The target, a predicted phage recombinase of the RecA/RadA family from bacteria: MAQNYIQPGNVIPIVAPAGGYVTEQVVKSGSIVGIALGSAPQDSICEVALEGVWQVAKATGAAWVPGDKLYWDAAALNFTKTATSNTAAGYAFASAATGDTTGQILLRQIA

The starting design, a 79-residue minibinder: SEVERFEAFLRRNGVSELQVMNVLAMSVSPREFAARIYRVLEKQGVSDEAARRAYSDEDLARIRRVMRRRYSHRYGHPF

Structure prediction before any mutation:
Amino acid sequence: MAQNYIQPGNVIPIVAPAGGYVTEQVVKSGSIVGIALGSAPQDSICEVALEGVWQVAKATGAAWVPGDKLYWDAAALNFTKTATSNTAAGYAFASAATGDTTGQILLRQIA
Amino acid sequence: SEVERFEAFLRRNGVSELQVMNVLAMSVSPREFAARIYRVLEKQGVSDEAARRAYSDEDLARIRRVMRRRYSHRYGHPF
């Protein structure tokens, strides 16, 4: 093992802000978008998943096809193909229709 | 019930249960819950005026209390 290795990085600790985190909540911390794996009150550590395929809220108005780049919209609290003012979070794992309100994301930390 | 009618209203306007769960999780007060509901509805094309006419801040505070309990049961953890 390399001397500079610390951890796999697929799940990371994040200190919960005011209001805390609840399990399954989407967590945005800077440019990181993940899913809370458990509930944590303010100032406690929450384990946040940074990888995996997740069923998530989808913005209506655009269909998804596998590989579409997806962004977290912190104002609407759903995922969208619109990049402007949103945070890159991964790729569509499966197709979703224009009017669908949920979809599947392959969670990836990307620029 | 009032909550069931509210949930139906949200669904008709393209706001999914998962999106509502996100709103509940992110809202630490009745005021924040109302603000987030109005913003979400505005993104769906429901004007702020129309949304407030349908559900006032007081309506949403009452609805939030019931929804927190129902969603905690539904998801298996407190909201």

The site combined strands and loops of the target, chiefly Gly19 to Gln25, Gln55 to Thr60, Asp73 to Asn78 and the stretch around Thr101. The binder met it with helices 2 and 3, nearby loops and its C-terminal end. All structures and all shifts in binding were computed, and none was checked by experiment. Each round applied one or two swaps to the running best, initially the starting design, and was judged against it.

## Round 1: V28Q/K43N

Binder loop residue Val28 rested against target Gly19, while Lys43 in helix 3 formed a salt bridge with target Asp73 and touched Ala76. V28Q/K43N was expected to weaken binding and was dropped. The variant could not be placed reliably on the target. Loss of the charge pair was a plausible cause, although the two swaps were not separated.

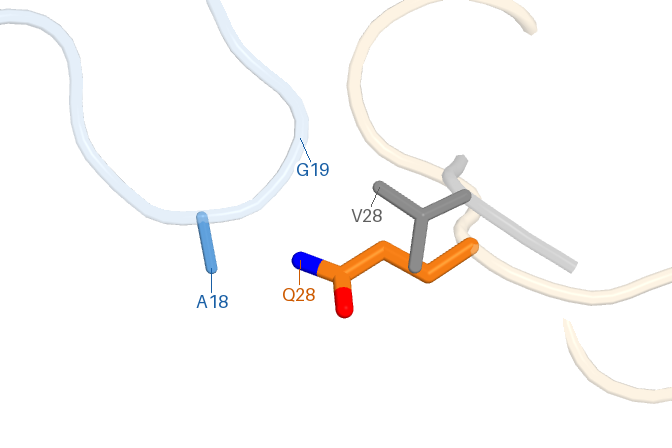
V28Q beside target Ala18 and Gly19, with the old side chain in gray, the new one in orange and target residues in blue. Dashes in these pictures mark polar contacts in a single prediction; the description keeps to bonds found in a majority of the models.

## Round 2: S16R/L18M

Binder Ser16, in a loop, touched target Thr101, and Leu18 in helix 2 lay against target strand residues Gln55, Val56 and Ala57. Were the binder to take on S16R/L18M, the predicted result would be a large loss of binding. The pair was discarded. No dependable pose emerged to show whether either longer side chain crowded the site.

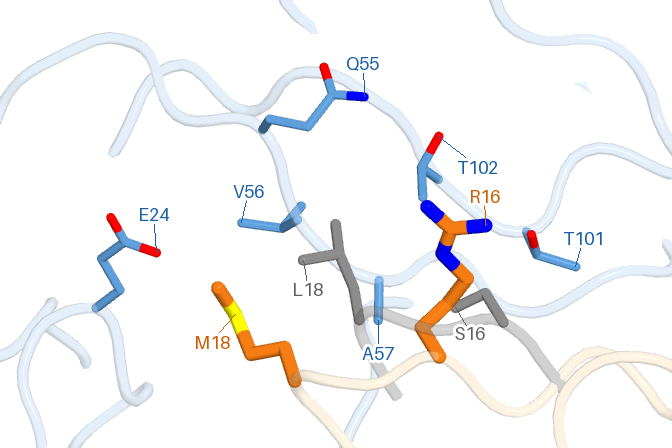
S16R/L18M near target Gln55, Val56, Ala57, Thr101 and Thr102.

## Round 3: L18M

L18M alone replaced the binder leucine facing target Gln55 to Ala57. In the model it pushed binding essentially nowhere, and leucine stayed. Methionine kept those contacts and reached target Thr102. Elsewhere, binder Met26 gained target Gln25, while binder Met21 left target Glu24 and binder Gln44 lost its hydrogen bond to target Thr60. A flexible hydrophobic residue apparently fitted, which implicated S16R, alone or in combination, in round 2.

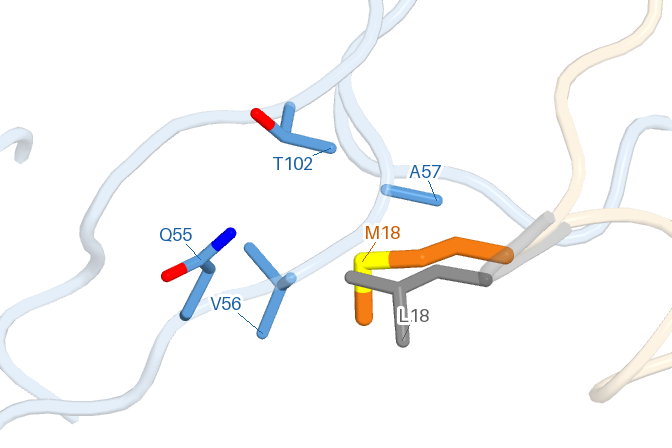
L18M with target Gln55, Val56, Ala57 and Thr102.

## Round 4: Q19V

Binder Gln19, in helix 2, hydrogen-bonded to the backbone of target Ala76 and leaned on Asn78. If Q19V were made, the calculation suggested, binding would probably be compromised, so glutamine was retained. The new contacts were uncertain, but the short, nonpolar side chain of valine could not have supplied that hydrogen bond.

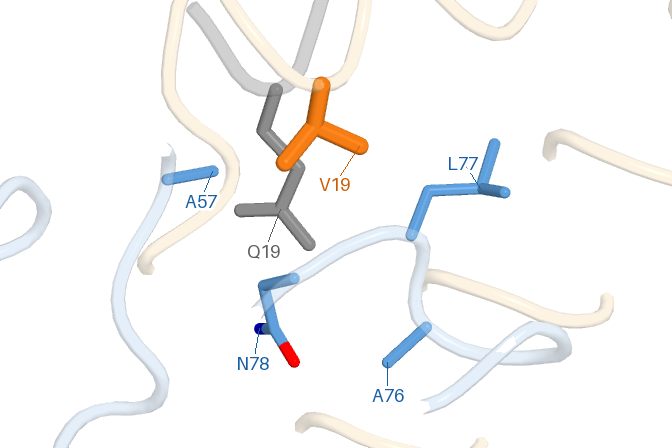
Q19V with target Ala57, Ala76, Leu77 and Asn78.

## Round 5: S16D/L18E

S16D/L18E put acidic residues where binder Ser16 met target Thr101 and binder Leu18 met target Gln55 to Ala57. The computed hold on the target was far looser, and neither swap was kept. The complex was not modelled convincingly. Burying a carboxylate in place of leucine was probably costly, though the aspartate may have contributed.

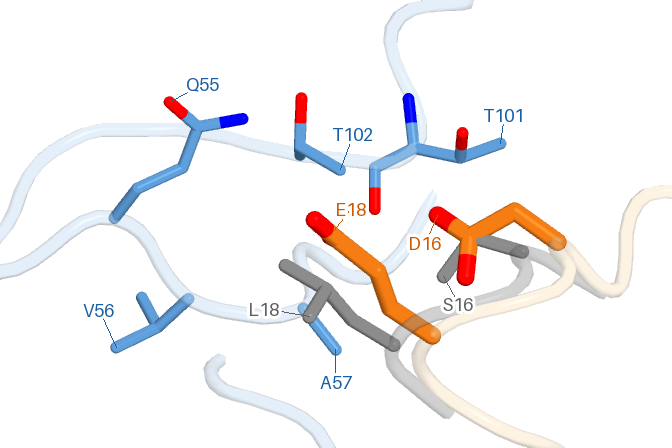
S16D/L18E overlaid on the earlier pose, with target Gln55 to Ala57, Thr101 and Thr102.

## Round 6: R39Y/H77K

Binder Arg39 in helix 3 touched target Ala75. His77, in the binder's terminal loop, contacted target Val22 and Thr23 and hydrogen-bonded to the latter's backbone. Following R39Y/H77K, predicted binding was enhanced, and the variant became the running best.

Binder Tyr39 covered target Ala75 and Ala76, binder Lys77 lay against target Ser39, and binder Tyr75 gained target Thr23. An aromatic ring may have suited the small nonpolar surface of two alanines better than a charged group did, but neither swap was tested alone.

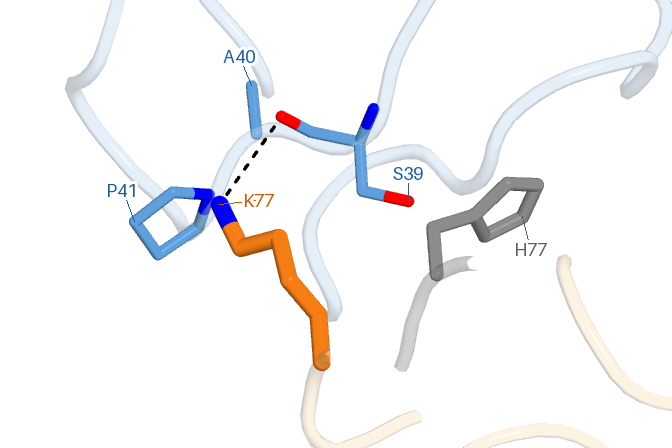
H77K with target Ser39, Ala40 and Pro41, the old binder overlaid on the new pose.

## Round 7: L18Q

In the new running best, binder Leu18 contacted target Thr102 as well as Gln55 to Ala57. L18Q was expected to weaken binding sharply and was rejected. No trustworthy arrangement was found. Glutamine is close in size to the tolerated methionine, so polarity was the likelier problem: a buried amide gives up water and needs hydrogen-bond partners in return.

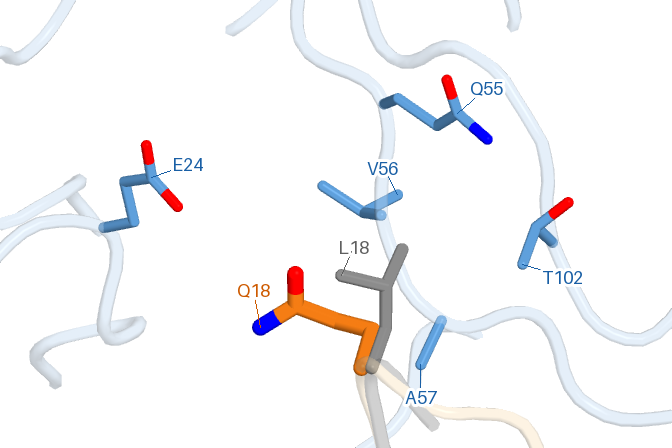
L18Q overlaid on the earlier pose, with target Glu24, Gln55 to Ala57 and Thr102.

## Round 8: M21I/Y39L

Binder Met21 in helix 2 touched target Glu24, and binder Tyr39 lay over target Ala75 and Ala76. Were the binder to take on M21I/Y39L, the modelled result would be a severe loss of binding, so the running best stood. The pose was unresolved. Both new residues were hydrophobic, which suggested that shape or reach mattered at one or both positions.

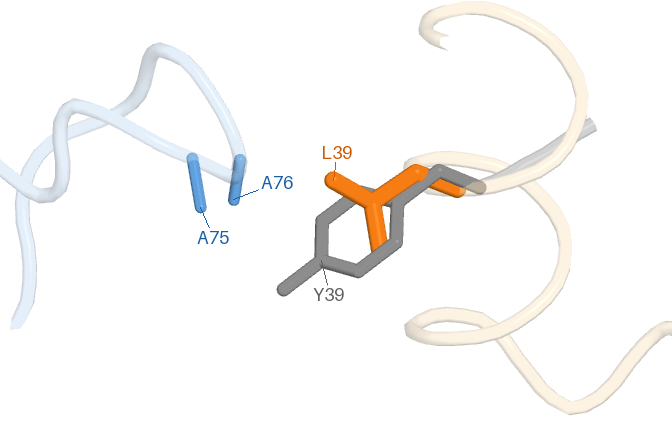
Y39L with target Ala75 and Ala76.

## Round 9: A25E/Y39R

Binder Ala25 in helix 2 sat against target Gln25, and binder Tyr39 against target Ala75 and Ala76. A25E/Y39R pushed computed binding steeply downward and was set aside. The variant's contacts could not be assigned. Glutamate may have been too large for the alanine's space, and restoring arginine may have sacrificed useful ring packing.

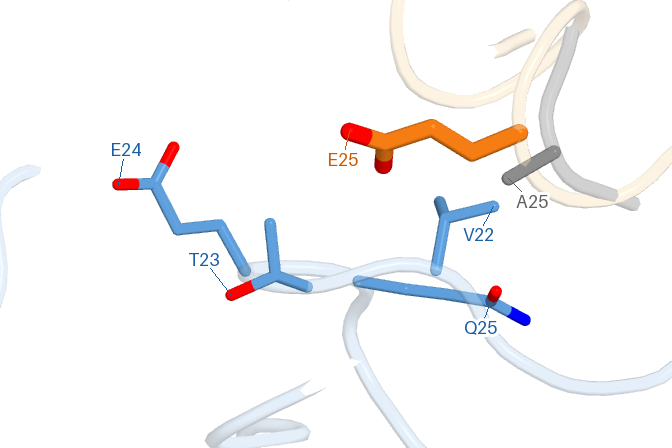
A25E with target Val22, Thr23, Glu24 and Gln25.

## Round 10: K43T

Binder Lys43 still formed its salt bridge with target Asp73. If K43T were made, binding was predicted to be badly compromised, and lysine was kept. No reliable structure resulted. Threonine, like the asparagine of round 1, is short and uncharged, and this single swap supported the inference that a long, positive side chain was needed to reach the aspartate.

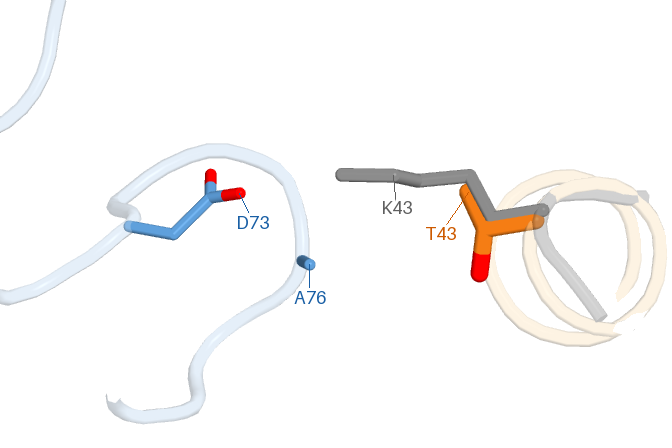
K43T overlaid on the earlier pose, with target Asp73 and Ala76.

## Round 11: L18V/Q19F

L18V/Q19F changed binder Leu18, which met target Gln55 to Ala57 and Thr102, and binder Gln19, which engaged target Ala76 and Asn78. The modelled hold was much looser, and the pair was abandoned. Placement on the target was doubtful. Valine may have underfilled the leucine's space, while phenylalanine added bulk and removed the hydrogen-bonding amide.

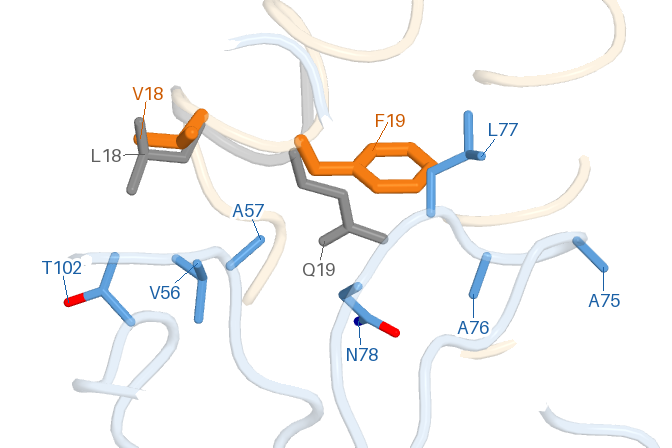
L18V/Q19F overlaid on the earlier pose, with target Val56, Ala57, Ala75 to Asn78 and Thr102.

## Round 12: N22I/F79I

Binder Asn22 in helix 2 contacted target Trp72 and Leu77 and hydrogen-bonded to the Leu77 backbone. The binder's terminal Phe79 touched target Val22. Following N22I/F79I, predicted binding was greatly reduced, and both swaps were dropped. Without a credible pose, the loss of the hydrogen bond and the loss of the aromatic contact both remained possible causes.

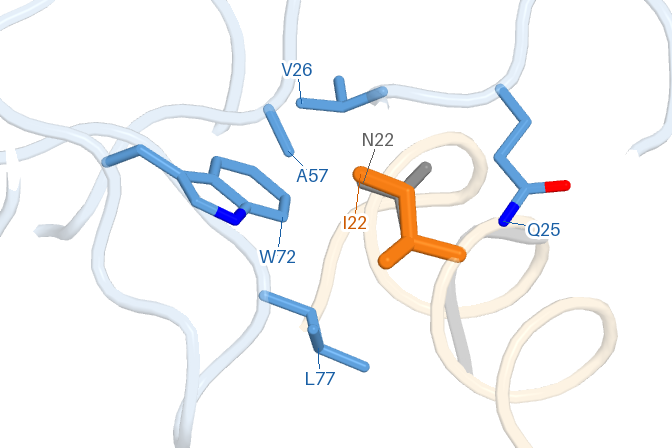
N22I overlaid on the earlier pose, with target Gln25, Val26, Ala57, Trp72 and Leu77.

## Round 13: V40I/P78A

Binder Val40 in helix 3 touched target Ala76, whereas Pro78 in the binder's terminal loop had no lasting contact. V40I/P78A was expected to improve binding and gave the new running best. Binder Ile40 stayed on target Ala76, and binder Ala78 just grazed target Tyr21. The extra carbon of isoleucine may have tightened the packing, or removing proline may have relaxed the tail.

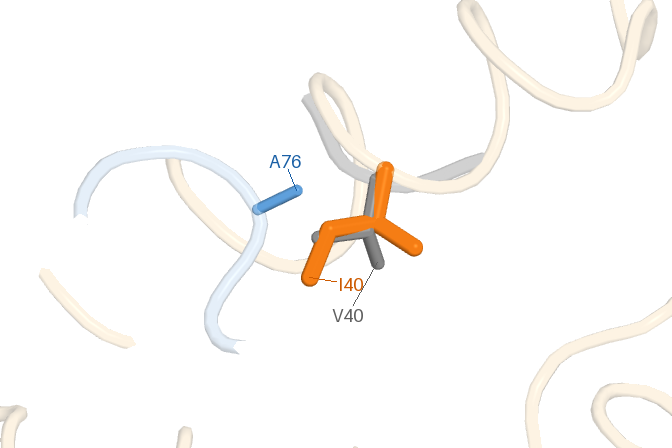
V40I with target Ala76.

## Round 14: Q19I

Binder Gln19 now lay against target Ala57 and Asn78, still bonded to the Ala76 backbone. Were the binder to take on Q19I, the computed result would be a large loss of binding, so glutamine remained. The new contacts were indeterminate. Valine, phenylalanine and isoleucine all lack a polar side-chain group, which pointed to the missing hydrogen bond as a shared cause.

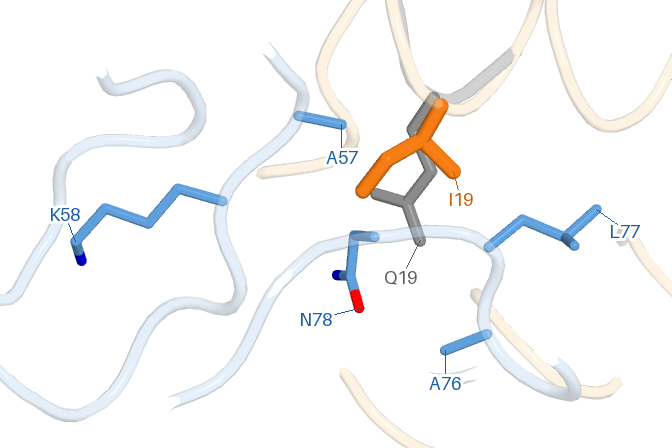
Q19I overlaid on the earlier pose, with target Ala57, Lys58 and Ala76 to Asn78.

## Round 15: D59E

Binder Asp59, in helix 5, made no persistent contact with the target. D59E pushed predicted binding upward and was carried forward. Glutamate kept the negative charge and likewise found no stable partner on the target, so the contacts did not explain the gain.

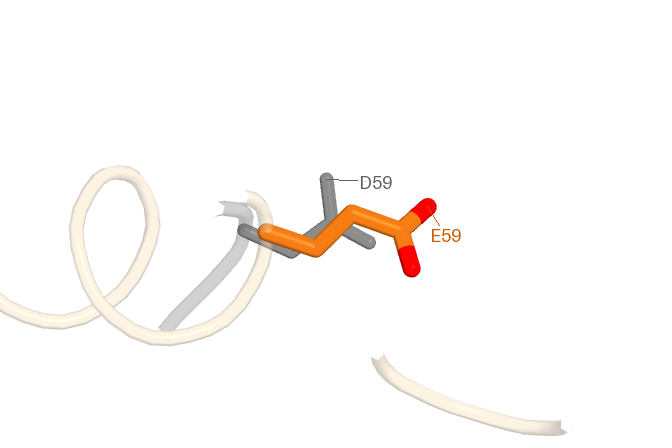
D59E, with no target residue near enough to be drawn.

## Round 16: Y39R/I40V

Binder Tyr39 covered target Ala75 and Ala76, and binder Ile40 also met the latter. If Y39R/I40V were made, restoring both starting residues, modelled binding would be heavily compromised. The reversal was not adopted.

Binder Arg39 and Val40 only brushed the alanines. Binder Arg36 lost its hydrogen bonds to the backbone of target Ala74 and Ala75, and binder Tyr75 left target Val22. New contacts of binder Met21 with target Glu24 and Gln25, and of binder Asn22 with target Trp72, evidently did not compensate. Tyrosine and isoleucine, taken together, probably helped seat helix 3 on this loop.

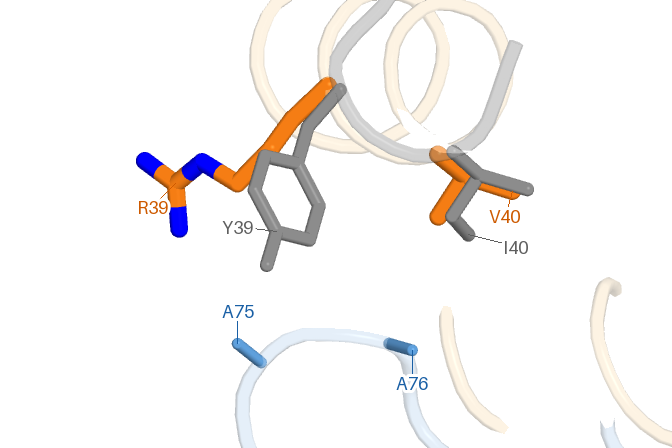
Y39R/I40V with target Ala75 and Ala76.

## Round 17: Y38R

Y38R replaced a tyrosine in binder helix 3 that had no regular contact with the target. The predicted hold was looser, and tyrosine stayed. Arginine did not engage the target either, leaving the loss unexplained by interface contacts.

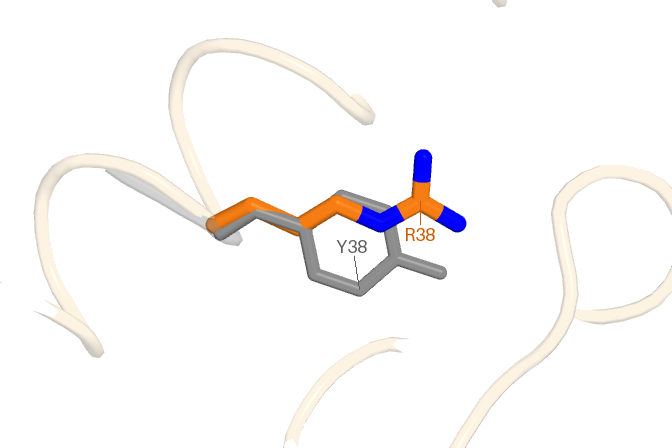
Y38R, with no target residue within drawing range.

## Round 18: G14R/R31E

Binder loop residue Gly14 lightly brushed target Thr60 and Thr101, while Arg31 in binder helix 3 had no consistent target partner. Following G14R/R31E, computed binding was enhanced, and both swaps were kept.

Binder Arg14 hydrogen-bonded to the backbone of target Gly99. Binder Lys77 gained contacts with target Thr23 and Glu24, including a salt bridge to the latter, while binder Gln19 left target Ala57 and binder Tyr75 left target Val22. The reach of arginine plausibly extended the interface, although its share could not be separated from that of R31E.

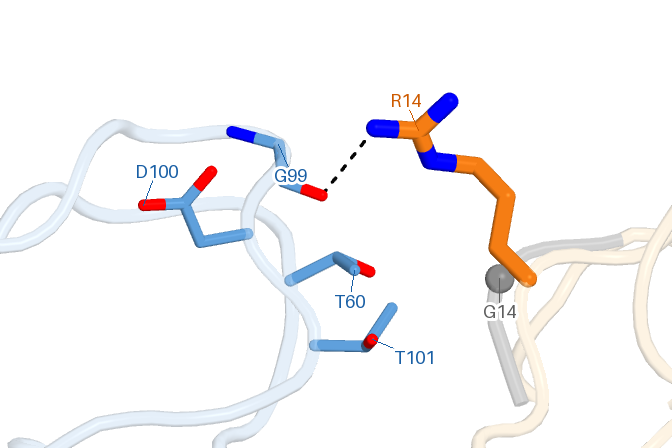
G14R with target Thr60, Gly99, Asp100 and Thr101.

## The final design and the target's preferences

The overall best design, from round 18: SEVERFEAFLRRNRVSELQVMNVLAMSVSPEEFAARIYYILEKQGVSDEAARRAYSDEELARIRRVMRRRYSHRYGKAF

It carried G14R/R31E/R39Y/V40I/D59E/H77K/P78A and was predicted to bind far better than the start, with a confidently modelled interface.

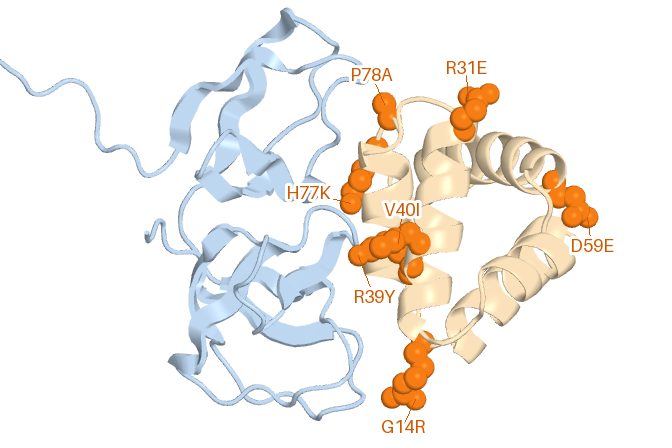
The whole final complex, with the target in pale blue, the binder in pale orange and side chains that differ from the start as orange spheres.

On binder helix 2, the predictions favored leucine or methionine at position 18 against target Gln55 to Ala57. They also favored the amides of binder Gln19 and, less certainly, Asn22, bonded to the backbone of target Ala76 and Leu77. On helix 3, they favored Tyr39 with Ile40 over the target's Ala75 and Ala76, and binder Lys43 paired with target Asp73. Binder Arg36 bonded to the backbone of the same loop but was never varied.

At the edges, the favored design placed long, basic side chains at binder positions 14 and 77, reaching target Gly99 and Glu24, though each arrived with a second swap. Binder Tyr38 and Glu59 were preferred for reasons the contacts did not reveal.

The predictions argued against polar or charged residues at binder position 18, nonpolar ones at 19 and short, neutral ones at 43. On weaker evidence from paired swaps, they also discouraged replacing the binder's small Ser16 and Ala25 with charged residues, or giving up the aromatic ring at position 39.